Interviewer: The target is a DUF6262 family protein from Priestia endophytica.

Target sequence: MTKYNRREQLQAVHRARRADTKQKIEAAIQQLIQSSQSINFNSVSKEAGISKATLYNTPQLRKQVETLRQQ

Starting minibinder: NNNHSGLSPEEVRAIMREVDRIRGEAMRLLRQQGLNDKADELRRLRGRSVRTMISTMKRVADEVDDDHISIAILEMVALLSPML

Predicted starting complex, target first:
Amino acid sequence: MTKYNRREQLQAVHRARRADTKQKIEAAIQQLIQSSQSINFNSVSKEAGISKATLYNTPQLRKQVETLRQQ
Amino acid sequence: NNNHSGLSPEEVRAIMREVDRIRGEAMRLLRQQGLNDKADELRRLRGRSVRTMISTMKRVADEVDDDHISIAILEMVALLSPML
């Protein structure tokens, strides 16, 4: 029998919010590529509707943006 | 304040030295691009509370189009965050 665990419930909420942020960033990158627009911190954060601080704190996708900017 | 710093005075001094160095470089780059009002906002952060510095830095980063400058400002935010 699985015991109730408030920590696990809070972690699930945080995972869902991070996944939503990741989806916004991924969709923004895809949209910018499809419209042949520059990919950088400014364009991705504006297209995704998030702050640059939020993008900075999403390490995997921050690195992806930096890699795509150099291409 | 909703974190526990746990930082020694030496660690705080090291953080502030690095923040001051990055702030100076960001100011130089902003002035080079003619964005003197943004550079002045960073200059005026000297001696302000950590919370005030972070909130101002986040706003300025969102307002600056140049990626190198905005990322430098956000690095300062990351360095300061353990001090909240």
């Amino acid at each position: 029998m699985t015991k109730y665990n408030r920590r696990e419930q809070l972690q699930a909420v945080h995972r869902a919010r991070r996944a939503d942020t990741k989806q916004k960033i991924e969709a923004a990158i895809q949209q910018l590529i499809q419209s042949s627009q520059s990919i950088n911190f400014n364009s991705v954060s504006k297209e995704a509707g998030i702050s640059k601080a939020t993008l900075y704190n999403t390490p995997q996708l921050r690195k992806q943006v930096e890699t795509l900017r150099q291409q | 304040n909703n974190n526990h710093s746990g930082l020694s005075p030496e660690e705080v001094r090291a953080i502030m030295r690095e923040v001051d160095r990055i702030r100076g470089e960001a100011m130089r780059l902003l002035r080079q691009q003619g964005l003197n009002d943004k550079a002045d906002e960073l200059r005026r952060l000297r001696g302000r509370s950590v919370r005030t510095m972070i909130s101002t830095m986040k706003r300025v980063a969102d307002e600056v189009d140049d990626d190198h400058i905005s990322i430098a400002i956000l690095e300062m935010v990351a360095l300061l965050s353990p001090m909240l």

Designer: Every structure and outcome here is a prediction, and none rests on a binding measurement.

Interviewer: The first mutant is K58Y/D65N. What do those binder residues touch?

Designer: K58, in helix 3, rests against target A53, and the loop residue D65 forms a salt bridge with target K46. The mutant ranks far lower than the starting design, with no reliable binding mode predicted. Tyrosine may be too bulky, or neutralizing D65 may matter; the pair doesn't separate these.

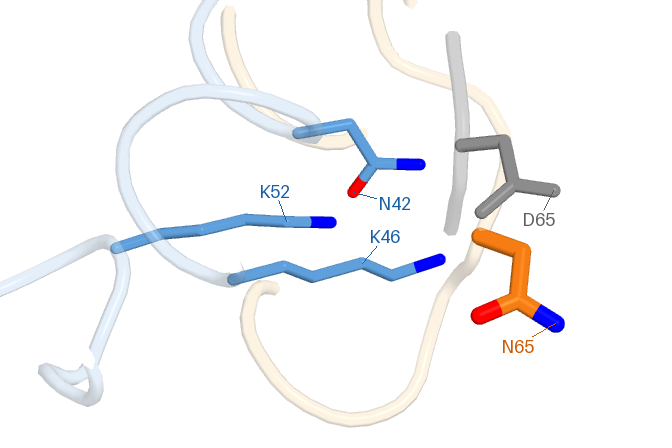
D65N near target N42, K46 and K52, with the old side chain gray, the new one orange and target residues blue. Throughout, dashed lines are the polar contacts of just the one model drawn; the text goes by what most predictions agree on, which may be fewer bonds.

Interviewer: What about N2H/L29S/H68D?

Designer: N2 in a loop, L29 in helix 1 and H68 in helix 4 all lack lasting contact with the target. This mutant ranks higher and becomes the parent sequence, the one later mutations build on. D68 now forms a salt bridge with target R69, while H2 and S29 stay out of the interface. The charge pairing is a plausible cause, though it isn't tested alone.

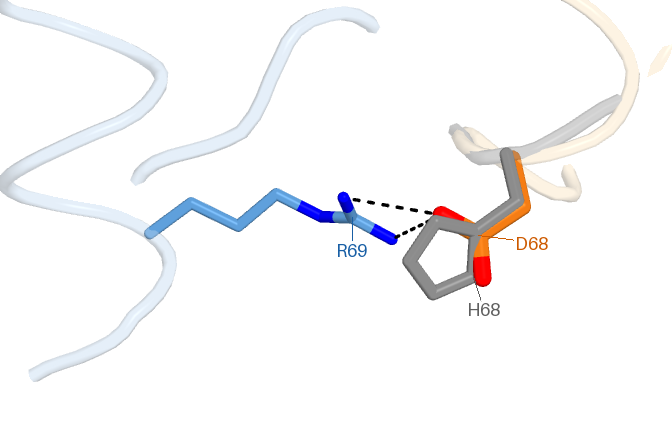
H68D beside target R69.

Interviewer: And S70E?

Designer: S70, in helix 4, only grazes target K52. Glutamate ranks far lower, and the complex cannot be modelled with confidence. An acid near a lysine sounds attractive, but there may be too little room for the longer, charged side chain.

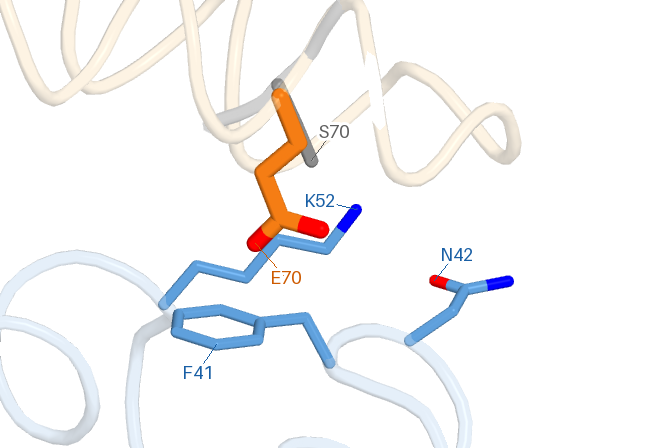
S70E laid onto the parent's pose, with target F41, N42 and K52.

Interviewer: What happens with A72P?

Designer: A72 is in helix 4, without a stable target contact. The mutant ranks higher, so P72 joins the parent sequence. Proline makes no contact either, but binder D65 now lies against target N42, and binder L74 against target F41. Its rigid ring may adjust how the helix sits, an indirect effect the contacts can't establish.

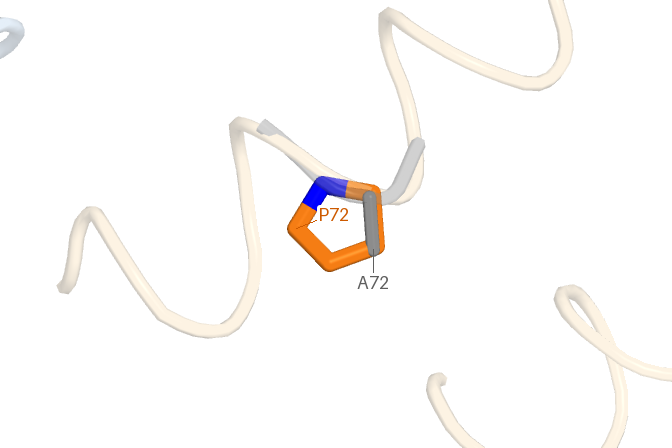
A72P, with no target residue close enough to be drawn.

Interviewer: Take A61D/D67H.

Designer: A61, in helix 3, hydrogen-bonds through its backbone to target K52. D67, in helix 4, nestles against target N40, F41 and R69, hydrogen-bonds to the backbone of F41 and N42, and forms a salt bridge with R69. The pair ranks far lower, leaving no dependable placement. Histidine probably can't replace a carboxylate that accepts backbone hydrogen bonds while pairing with arginine, though A61D may contribute.

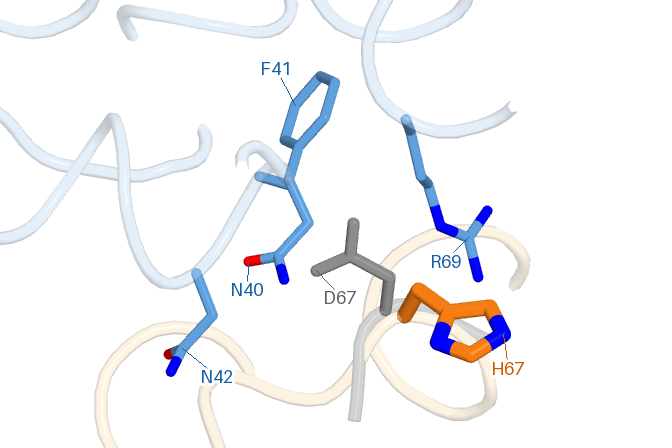
D67H laid onto the parent's pose, with target N40, F41, N42 and R69.

Interviewer: How does A61G/D65E fare?

Designer: A61 has that backbone bond to target K52, and D65 touches target N42 while pairing with K46. This one ranks lower. E65 keeps those interactions, but G61 only brushes K52, and binder L74 loses target F41. Glycine's flexibility may loosen the helix, although the longer acid could share the blame.

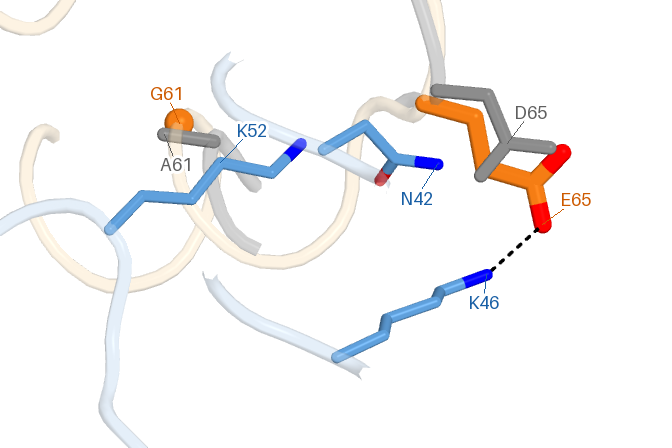
D65E and A61G with target N42, K46 and K52.

Interviewer: And D67S on its own?

Designer: It replaces the aspartate that links the target's F41 and N42 backbone to R69. The mutant ranks far lower, with no trustworthy complex predicted. Here the loss belongs to position 67 alone. Serine can hydrogen-bond, but it is short and uncharged, so it probably can't serve both sites.

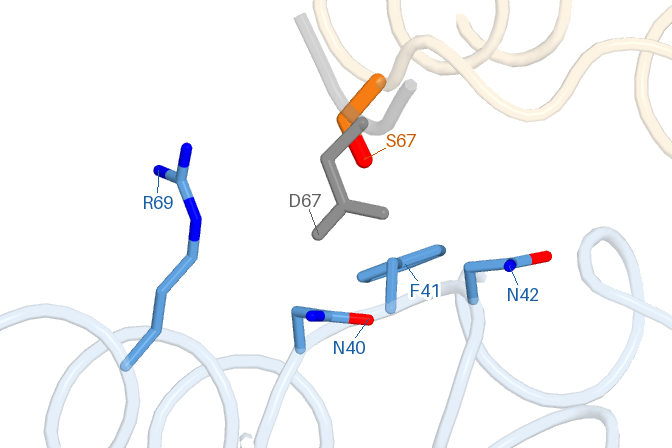
D67S with target N40, F41, N42 and R69.

Interviewer: What does Q33A/K58A do?

Designer: Q33, in helix 1, has no regular target partner, and K58 leans on target A53. The result ranks higher, and both mutations enter the parent sequence. A33 stays out of contact, A58 just skims A53, and binder L74 loses target F41, so the contacts don't explain the gain. Removing a positive charge near the lysine-bearing target surface might help, as might alanine's preference for helices.

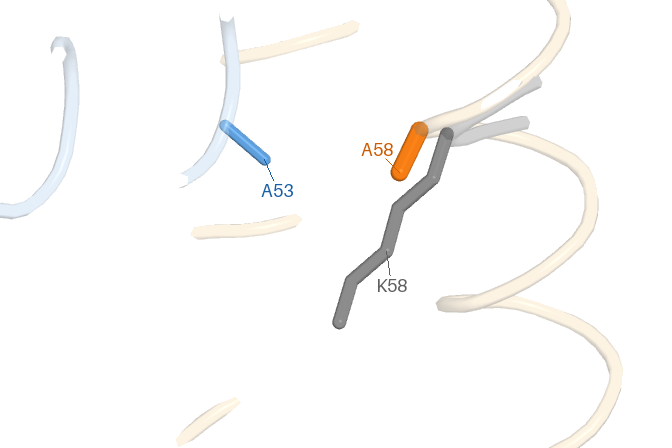
K58A beside target A53.

Interviewer: Now H2N/A33Q/L74A.

Designer: The first two restore starting residues at positions outside the interface. L74, in helix 4, packs against target K52, A53 and Y56. The combination ranks far lower. A74 retains only Y56, binder E75 loses its hydrogen bond to Y56, and binder V77 now meets target A53. Shrinking the leucine probably leaves a hydrophobic gap that the helix shifts to fill, but the reversions could also count.

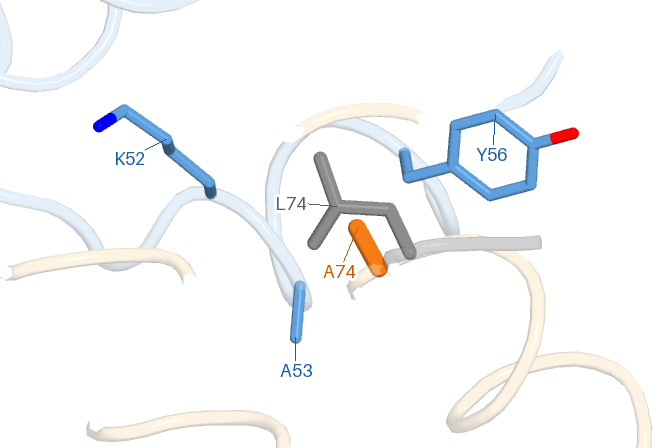
L74A with target K52, A53 and Y56.

Interviewer: What about L74A/V77N?

Designer: L74 again starts against target K52, A53 and Y56, while V77, further along helix 4, has no consistent contact. This mutant also ranks far lower, and now no binding mode is convincing. Valine may have partly compensated for the missing leucine in the previous mutant, a role that would suit polar asparagine poorly.

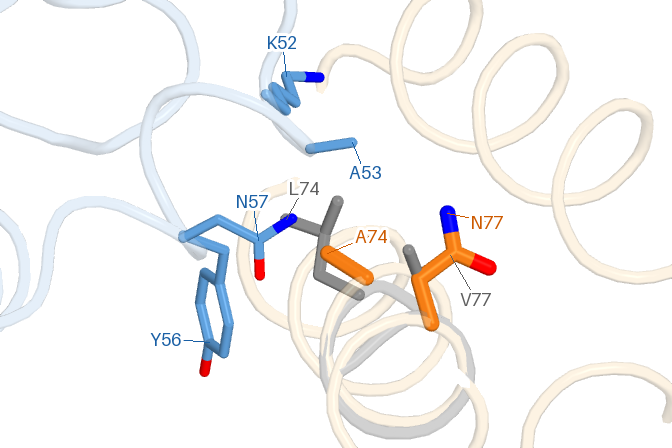
L74A and V77N with target K52, A53, Y56 and N57.

Interviewer: And D62E/D68Q?

Designer: D62, in helix 3, sits against target S51 and K52 and hydrogen-bonds to the K52 backbone. D68 pairs with target R69. The mutant ranks far lower. E62 preserves the aspartate's contacts, but Q68 hardly reaches R69, and binder D67 no longer packs against that arginine, although binder L74 regains target F41. Losing the charge at 68 seems the likelier cause, without clearing D62E.

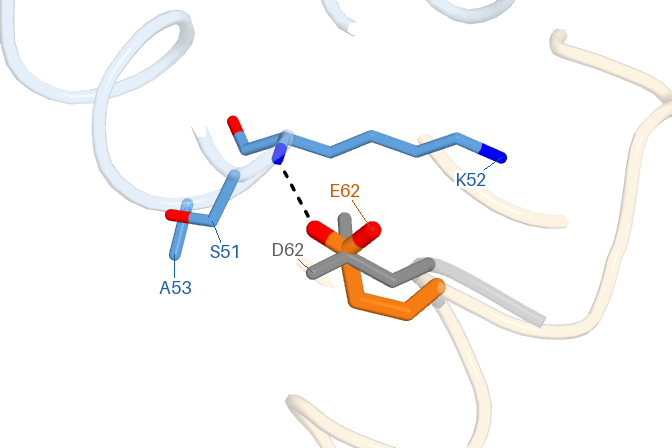
D62E with target S51, K52 and A53.

Interviewer: What does the prediction say about L74H?

Designer: This swaps the leucine on target K52, A53 and Y56 for a polar ring. It ranks far lower, and the binder's position becomes uncertain. Together with the alanine mutants, this suggests the patch needs both bulk and hydrophobicity. Leucine can cover a methyl group, an aromatic ring and lysine's carbon chain.

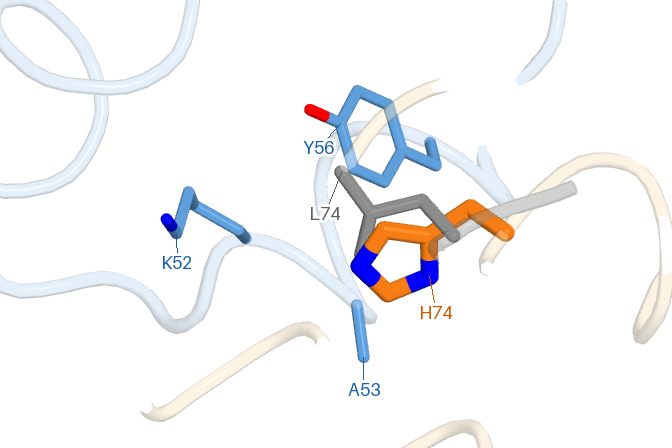
L74H with target K52, A53 and Y56.

Interviewer: Consider D65Q/D67E.

Designer: D65 touches target N42 and pairs with K46, while D67 holds the F41 and N42 backbone and R69. The mutant ranks about level with the parent sequence, which stays unchanged. E67 keeps the backbone bonds and salt bridge and adds a hydrogen bond to N42. Q65 gives up K46 but bonds to N42 through its own backbone, and binder D68 loses its salt bridge to R69. Gains and losses may cancel, and the carboxylate at 67 appears to matter more than its exact reach.

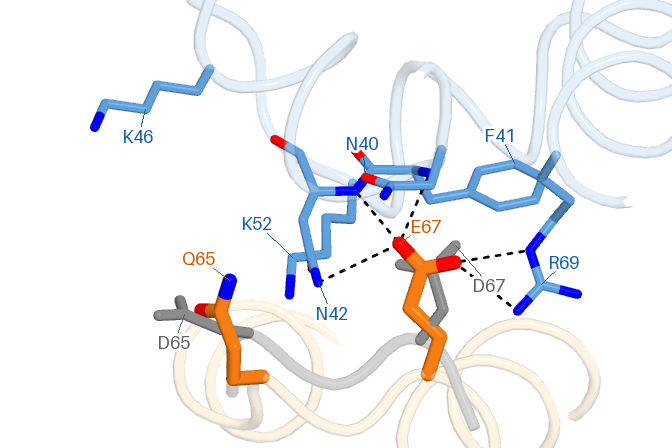
D67E and D65Q with target N40, F41, N42, K46, K52 and R69.

Interviewer: How about A61P/S70P/A78V?

Designer: A61 bonds to target K52 through its backbone, S70 lightly touches K52, and A78, in helix 4, rests on target Y56. Together the mutations rank far lower, yielding no credible complex. Prolines could distort both helices near K52, despite the gain at position 72, and valine could crowd Y56. No single culprit can be named.

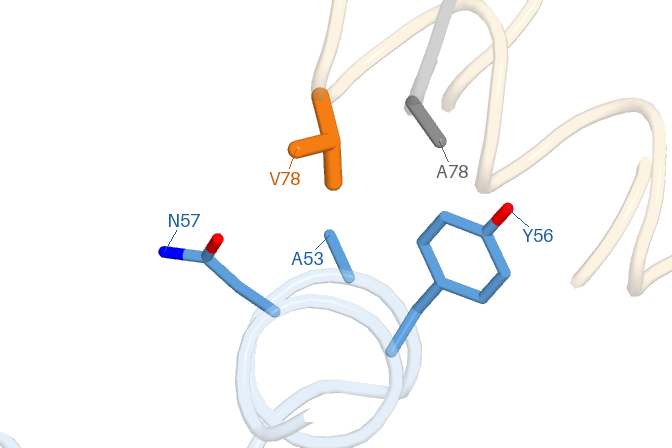
A78V with target A53, Y56 and N57.

Interviewer: And D67P?

Designer: The aspartate being replaced engages target N40, F41, N42 and R69. Proline ranks far lower, with no well-defined docking. Its side chain offers neither a charge nor a hydrogen-bond acceptor, which fits the pattern that only an acid has been tolerated here.

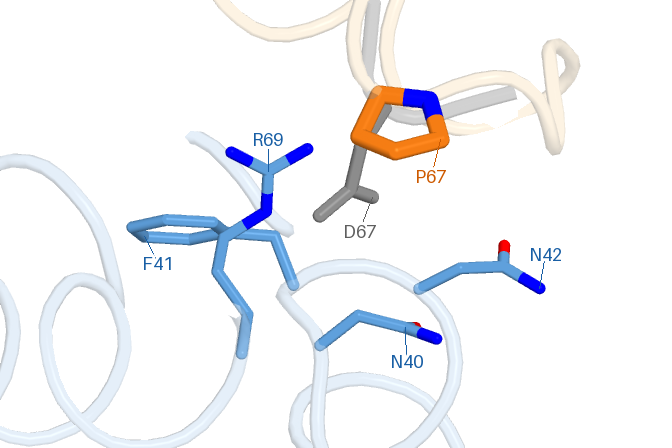
D67P laid onto the parent's pose, with target N40, F41, N42 and R69.

Interviewer: What comes of V64Y/D65Q?

Designer: V64, in the loop, makes a backbone hydrogen bond to target K52, and D65 contacts target N42 and K46. The mutant ranks lower. Y64 keeps the backbone bond, and Q65 still touches N42 but forms no salt bridge with K46. That lost pairing may be costly without E67 to offset it, though the bulky tyrosine could also hurt.

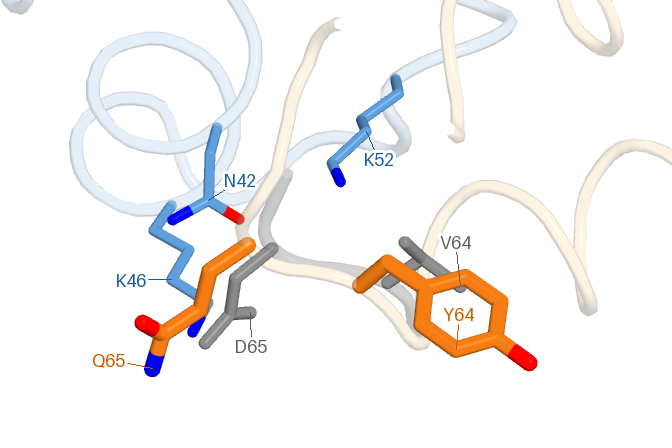
D65Q and V64Y with target N42, K46 and K52.

Interviewer: Which design is best overall?

Designer: The one carrying N2H/L29S/Q33A/K58A/H68D/A72P. It ranks far higher than the start, and its interface is predicted with confidence.

Final sequence: NHNHSGLSPEEVRAIMREVDRIRGEAMRSLRQAGLNDKADELRRLRGRSVRTMISTMARVADEVDDDDISIPILEMVALLSPML

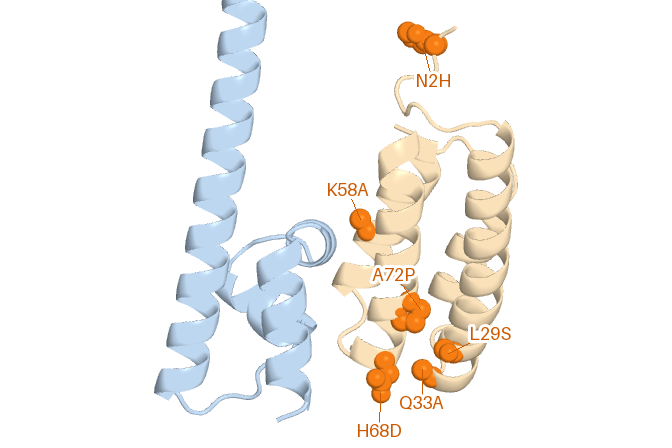
The whole final complex, with the target pale blue, the binder pale orange and side chains that differ from the start as orange spheres.

Interviewer: So what does this target want from a binder?

Designer: The predictions favor acids facing its basic residues. Binder position 67 needs a carboxylate to hold the target's F41 and N42 backbone and R69: aspartate, or glutamate as seen alongside Q65. D68 adds a pairing with target R69, and D65 pairs with target K46, though that bridge can be traded for other contacts.

They also favor a hydrophobic face on helix 4, with L74 on target K52, A53 and Y56, I71 on F41 and Y56, and A78 on Y56, edged by E75's hydrogen bond to Y56. Target K52 is held by the backbones of binder A61 and V64 and by the D62 side chain. The best design has alanine at 58 and proline at 72, though their contacts don't account for the gains.

The models argue against removing the acid at 67, making 74 small or polar, and putting glutamate at 70. Replacing A61 or neutralizing D68 also looks risky, though both were seen only in combination with other mutations.